The target was Immunity MXAN-0049 protein domain-containing protein, from bacteria.

Target sequence: MSERSDEYELSIDGLPPDIERLDLYFDSGNRITDNVDTIDVPYELYPEEYFVDNIIAPTRLGLLINKKVKAIFDSLDIKNIQYLNVRLLEKNTQSINQNYYIANVVGKYACVDKEASKLELFDDGDIQFINKLVLNINNGKDYGHIFRLSEFPSILIISDLLKTALAQNNVAGFKIYKPELFSL

Starting minibinder: QISRQLRREYLIEQLARAILEGSDDAPEIIEELIEEGFTLESIRRAVLNYYKQHGYLNNGDGDSPFDDLFR

Predicted complex (target, then binder):
């Protein structure tokens, strides 16, 4: 049971043709307004690989999560996620798996404490590397349970309640860190 | 239109995949990354971070084809 290694968890290593053709981005923090509801995502399942609740994919796809994870998000009344249906298409067999969604987390907040964090910046002031992440959370503001950092939008921040719900349901495929242990 | 920050991230992902696939596109992607404010050393670091996050690194050896691109 605990002998499975996360190295055999299925991941998507390329952009699906539909994403490139339609010029779609699910990691900007902005809602997609295009008239599209289903994305075909090709995959190849190598020997010993298996499906997981969250499939690691290019950041441009946002989150690629199954019905179990979506149910957890729904149970917490998370309202800032735009879902698109996914058809996972196995390249060799043409088998179709429809148990997954793209989850576009909409909403960005600027809450990196740039003085307390250890950051390496580009010349224009944008963050290039994070050696230590410290957040400056405003206790009076409702960030919700999941949001993107405005300063580095590919980074998702989750609430303790969501983290606990994911753990209690044995959700696989997320790599979750406390901010101070995170580096990029 | 995407922000400069996201473009930088997408270019790193494109380079990381090009290296794994042996694609001829890698030098052009490196030129674009330099235009976006990277150095060769910071490109190498960013690609290694990508591989660690996606489970592509087994062990470090100093003579991998990846290392040759940044010498």
């Amino acid at each position: 049971m605990s002998e499975r290694s996360d190295e055999y968890e299925l991941s998507i290593d390329g952009l699906p043709p539909d994403i490139e053709r339609l010029d779609l981005y699910f990691d900007s923090g902005n809602r997609i307004t295009d008239n599209v509801d289903t994305i075909d995502v090709p995959y190849e399942l190598y020997p010993e690989e298996y499906f997981v609740d969250n499939i690691i994919a290019p950041t441009r796809l946002g989150l690629l999560i199954n019905k179990k994870v979506k149910a957890i998000f729904d149970s917490l009344d998370i309202k800032n996620i735009q879902y698109l249906n996914v058809r996972l298409l196995e390249k060799n067999t043409q088998s179709i798996n429809q148990n997954y969604y793209i989850a576009n987390v909409v909403g960005k907040y600027a809450c990196v404490d740039k003085e307390a964090s250890k950051l390496e910046l580009f010349d224009d002031g944008d963050i290039q590397f994070i050696n230590k992440l410290v957040l400056n959370i405003n206790n009076g503001k409702d960030y919700g349970h999941i949001f993107r950092l405005s300063e580095f939008p590919s980074i998702l921040i989750i609430s303790d309640l969501l983290k606990t719900a994911l753990a209690q349901n044995n959700v696989a495929g997320f790599k979750i860190y406390k901010p101070e242990l995170f580096s990029l | 239109q995407i922000s400069r920050q996201l473009r930088r991230e997408y270019l790193i992902e494109q380079l990381a995949r090009a290296i794994l696939e042996g694609s001829d596109d890698a030098p052009e992607i490196i030129e674009e990354l330099i235009e976006e404010g990277f150095t060769l050393e910071s490109i190498r670091r960013a690609v290694l971070n990508y591989y660690k996050q996606h489970g592509y690194l087994n062990n470090g050896d100093g003579d991998s084809p990846f290392d040759d691109l940044f010498r």

All structures and binding effects here came from computation, not measurement.

Step 1 combined E9->V and K52->D in the binder, and the variant was predicted to bind more avidly than the starting design. V9, in the first helix, gave up a hydrogen bond to target S154 but lay against target T59 as well as F152, a setting that plausibly suited a small nonpolar side chain. K52 had only grazed target K175, and D52 found no lasting partner. Both replacements were carried forward as the incumbent, the best design so far.

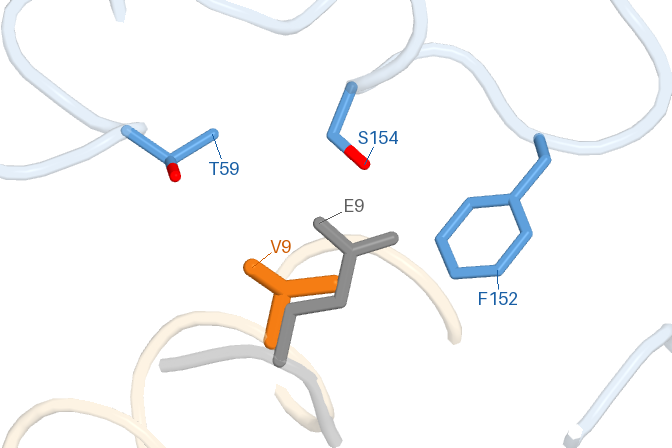
E9->V beside target T59, F152 and S154, with the old side chain gray, the new one orange and target residues blue. These views use one predicted model apiece and draw its polar contacts as dashes; the discussion ignores those that don't recur across predictions.

Step 2 built L6->Y and R8->L into the incumbent, giving a far weaker predicted binder. Y6 kept contact with target Y25 but left D27 and S28. L8 moved from target F122 to Q128 and F129 as the pose shifted, and could not reproduce arginine's salt bridges to D124 and D126. Losing that charge pairing was a likely cost.

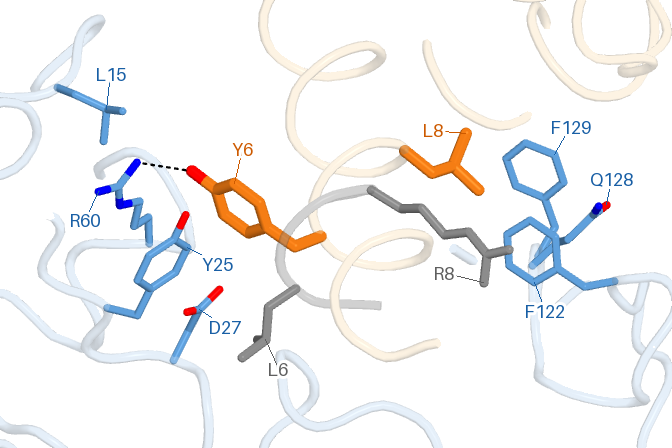
L6->Y and R8->L with target Y25, D27, F122, Q128 and F129.

Step 3 made R4->K, R8->V and Y10->P, and by the model's reckoning the variant was much weaker than the incumbent. K4 preserved the salt bridge to target D124, but V8 lost hold of the acidic loop, and P10 abandoned tyrosine's contacts with target L15 and R60. Proline, lacking a backbone NH, may also have disturbed the first helix.

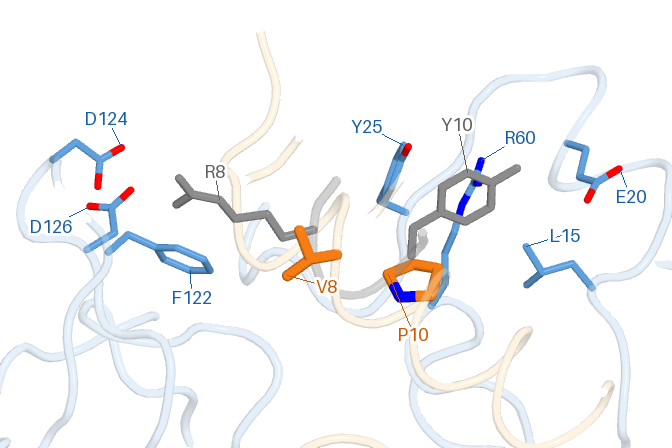
Y10->P and R8->V with target L15, R60, F122, D124 and D126.

Step 4 introduced Y10->K and R45->H, and predicted binding weakened sharply. The variant could not be placed reliably, so its contacts were unknown. It lacked both the ring at position 10 and the third-helix arginine that had paired with target E120, leaned on F129 and hydrogen-bonded to N131.

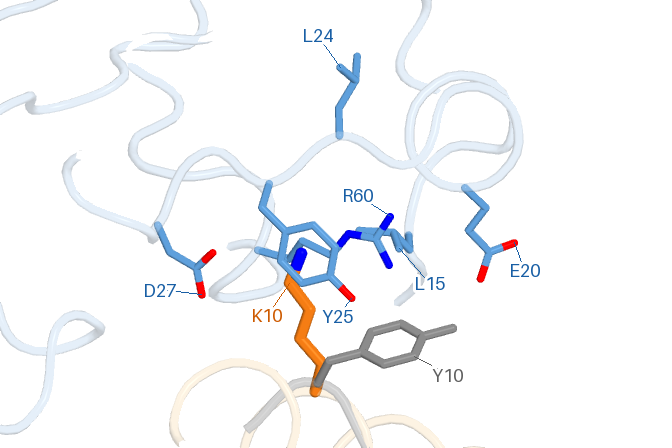
Y10->K, laid onto the earlier design's pose, near target L15, Y25, D27 and R60.

In step 5, once Q14->E, D52->R and Q53->L were introduced, the modelled interaction strengthened. R52 hydrogen-bonded to target S183, including its backbone, while L53 kept a backbone hydrogen bond to target K175 and added nonpolar contact with Y177. Binder N49 also met target L184. This firmer hold on the target's C-terminal end probably outweighed E14, which traded a hydrogen bond to target E20 for a like-charge approach. The variant, with all three replacements, became the incumbent.

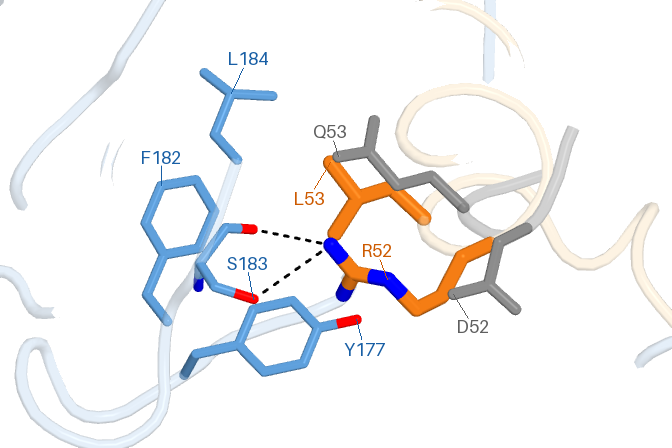
Q53->L and D52->R with target Y177, F182, S183 and L184.

With Q5->R and Y10->R in step 6, the computed grip loosened greatly. R5 formed a salt bridge with target D126 and reached S150, E151 and P153. R10 paired with target D27 but left L15 and brought positive charge close to R60. Repulsion there, or the missing ring, may have outweighed the new salt bridges.

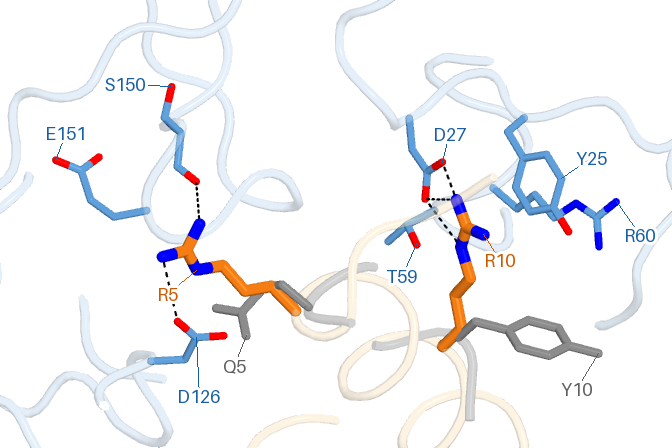
Q5->R and Y10->R with target D27, R60, D126, S150 and E151.

The step 7 variant, with L6->Q, R17->Y and Y56->L, was expected to bind about as well as the incumbent. Q6 largely withdrew from target D27 and S28, Y17 settled against target D13 and P58, and position 56 stayed peripheral. The pose shifted, and binder Y10 exchanged target L15 for Y25 and D27. The incumbent stayed.

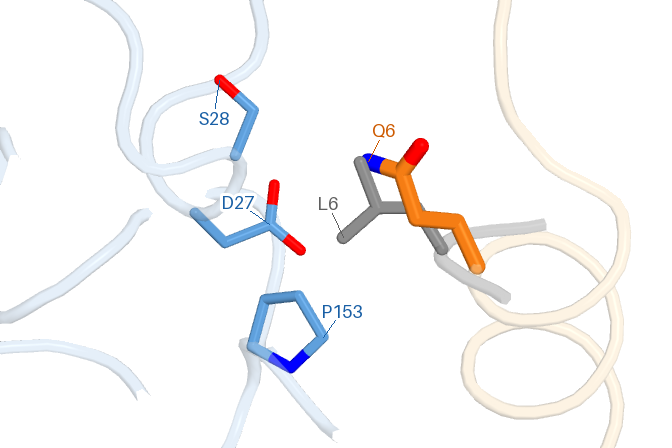
L6->Q near target D27, S28 and P153.

Step 8 built in E36->M, F38->L and R52->L, producing a weaker predicted binder. Position 36 had little contact before or after. L38, in a binder loop, still met target F122, though without an aromatic ring, and L52 lost the hydrogen bonds to target S183. Either change could have contributed.

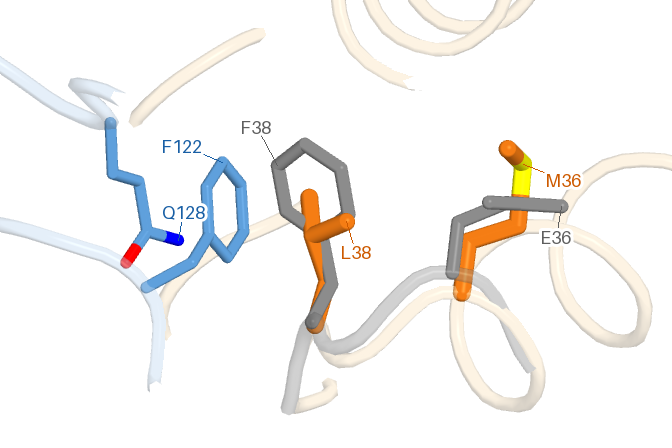
F38->L and E36->M near target F122 and Q128.

Step 9 made I2->F, S42->V and H54->S, which the model judged far weaker than the incumbent. F2 remained against target Y25, and position 54 remained marginal. V42 touched target Q128 and F129 but could not hydrogen-bond to Q128 as serine had. The pose shifted and binder A46 left target F129, suggesting that the branched valine fitted poorly on this face of the third helix.

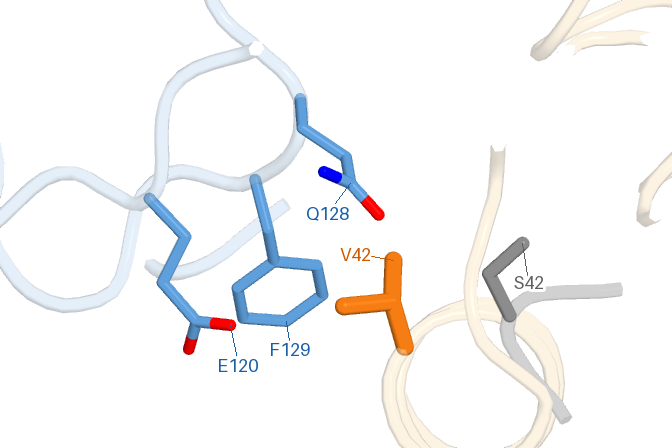
S42->V with target E120, Q128 and F129.

Step 10 introduced V9->D, Y10->M and R52->M, and predicted binding fell steeply. D9 hydrogen-bonded to target S154 but surrendered valine's contacts with T59 and F152. M10 turned from target L15 and R60 to Y25, and M52 lost the bonds to target S183. With several sites disturbed together, no single cause could be assigned.

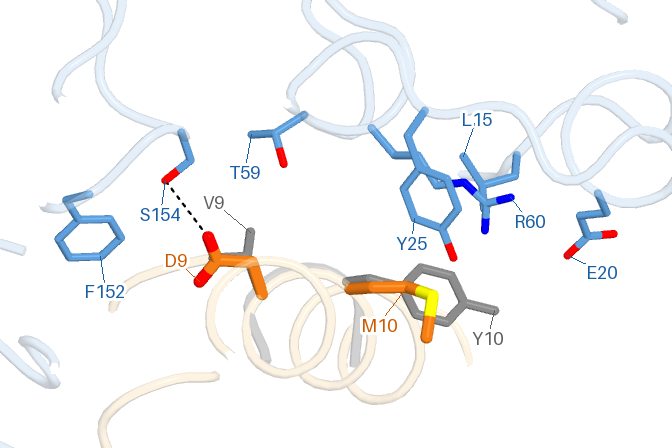
V9->D and Y10->M with target L15, Y25, T59, R60, F152 and S154.

In step 11, once R17->Y and Y56->L were introduced, the modelled interaction persisted essentially unaltered, and neither was kept. Y17 again rested on target D13 and P58, where arginine had made little contact, while L56 only brushed target S11. The match with step 7 suggested that L6->Q had mattered little there.

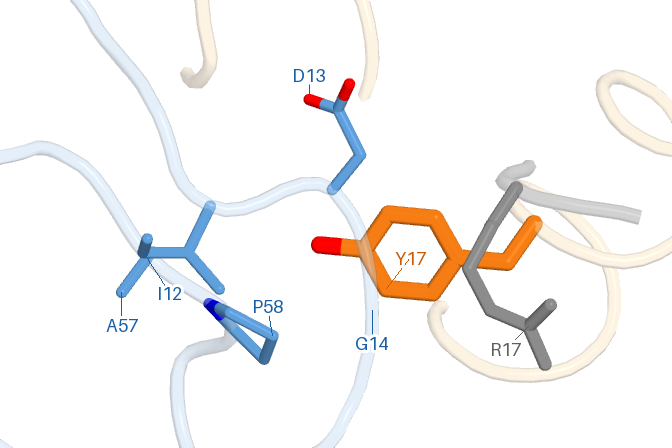
R17->Y with target D13, G14 and P58.

With Q5->N, Y10->P and F38->W in step 12, the computed grip slackened drastically. N5 made backbone-mediated hydrogen bonds with target D126 and E151, and W38 spread across target F122, Q128 and F129. However, P10 again made no lasting contact, and binder V9 left target T59 and S154, consistent with a disturbed first helix.

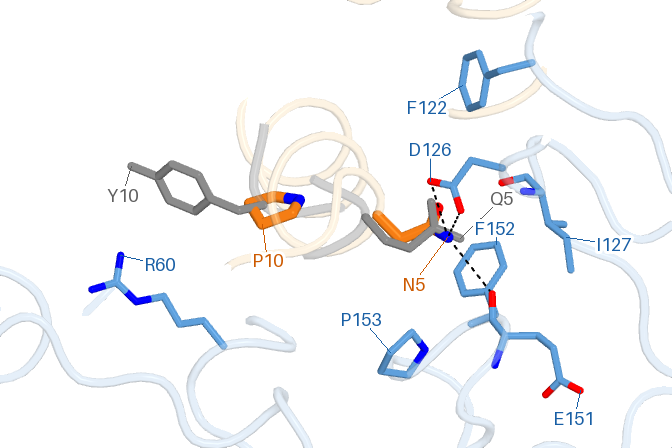
Q5->N and Y10->P with target R60, D126, E151 and F152.

The step 13 variant, with I2->N, E14->A and N49->H, was predicted to bind about as avidly as the incumbent, which was retained. N2 moved from target Y25 to P153 in a shifted pose, A14 removed the like-charge approach to target E20, and H49 stayed against target L184. Binder R52 lost its bonds to target S183, and R45 its bond to N131, so those bonds were either dispensable or offset by gains.

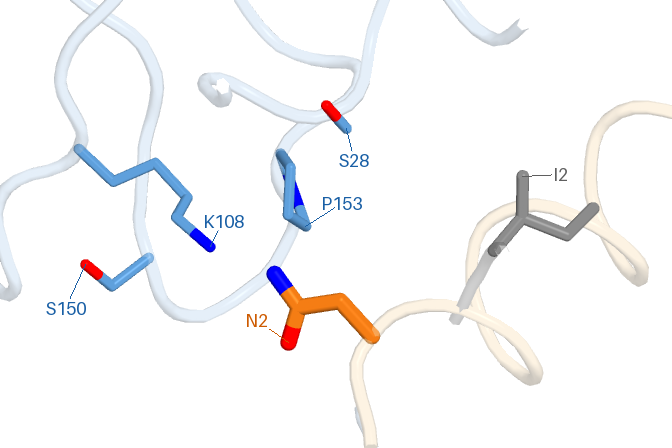
I2->N, with the old binder laid onto the new pose, near target S28, S150 and P153.

Step 14 built in Y56->L and D61->E, yielding a predicted binder neither stronger nor weaker. Y56 had only skimmed target D13, and neither new loop residue engaged the target, which probably explained the indifference. Neither was adopted.

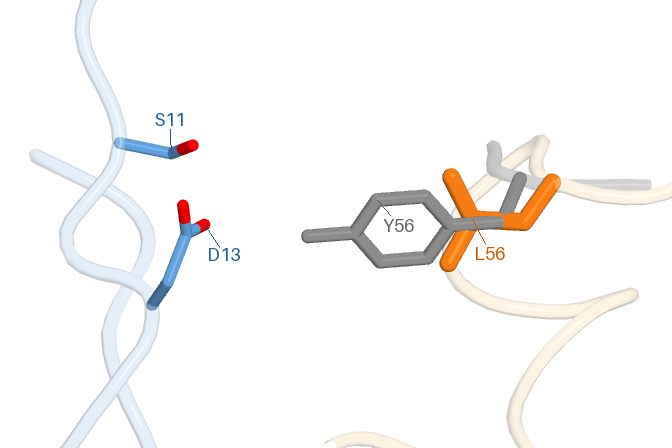
Y56->L near target S11 and D13.

Step 15 made F38->H, S42->K and A46->M, and by the model's reckoning the variant was weaker than the incumbent. H38 kept target F122, both H38 and K42 hydrogen-bonded to target Q128, and K42 paired with E120. M46 remained on target F129. Meanwhile binder R8 lost target F122 and D124, so the longer side chains may have gained contacts at the first helix's expense.

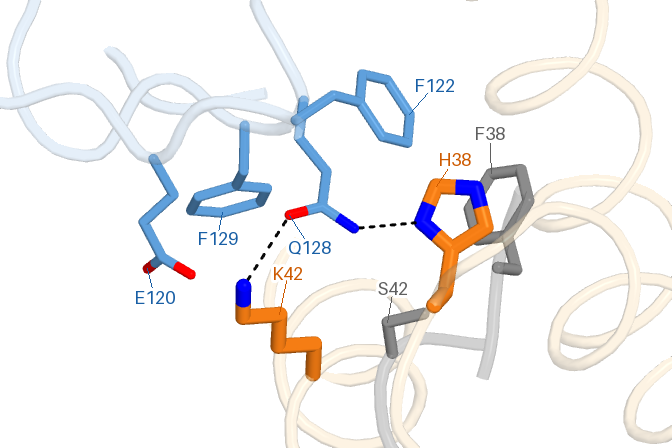
S42->K and F38->H with target E120, F122, Q128 and F129.

Step 16 introduced E13->D and F38->M, and predicted binding weakened. D13 in the binder preserved the hydrogen bonds to target T59, but the shorter side chain no longer rested against it. M38 still touched target F122 without a ring. Reduced packing at either site was a plausible cause.

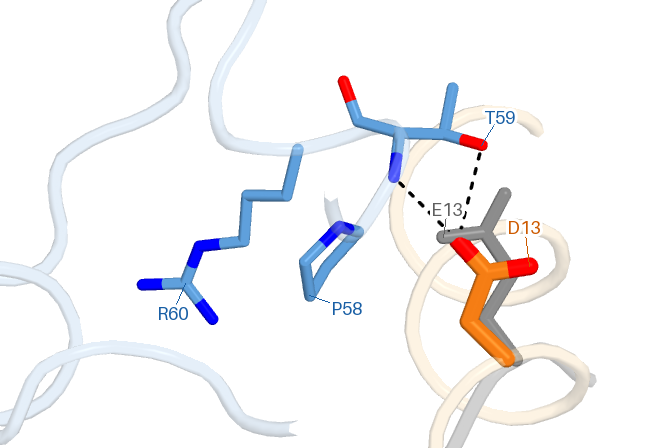
E13->D with target P58, T59 and R60.

The best design overall came from step 5. It differed from the start by E9->V, Q14->E, K52->R and Q53->L, and was predicted to bind far better, with a confidently modelled interface.

Final sequence: QISRQLRRVYLIEELARAILEGSDDAPEIIEELIEEGFTLESIRRAVLNYYRLHGYLNNGDGDSPFDDLFR

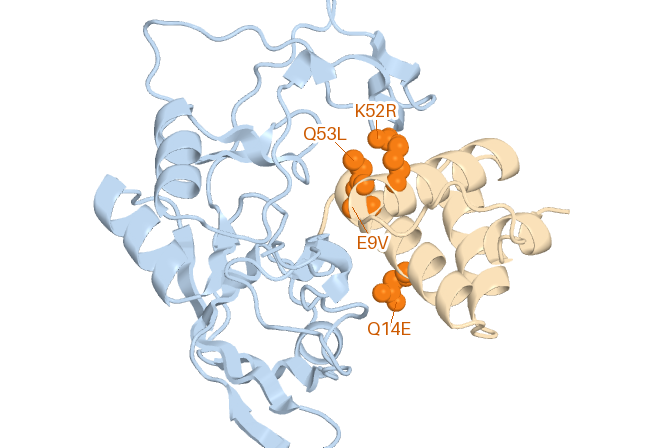
The final complex, with the target pale blue, the binder pale orange and side chains that differed from the start as orange spheres.

Because replacements always came in groups, preferences at single positions remained inferences. On the binder's first helix, the predictions favored positive charge at 4 and arginine at 8 for target D124 and D126, a small nonpolar residue at 9 for T59 and F152, tyrosine at 10 near L15 and R60, and glutamate at 13 for T59. They favored binder F38 against target F122, and small S42 and A46 against F129, with R45 reaching E120. Binder R52 and L53 suited the target's C-terminal end around S183 and Y177, whereas binder positions 14, 17, 56 and 61 appeared tolerant.

The predictions argued against proline in the first helix, nonpolar residues at 8 and bulkier ones at 42. Every variant that replaced Y10 or F38 was predicted to bind worse, even when it gained contacts.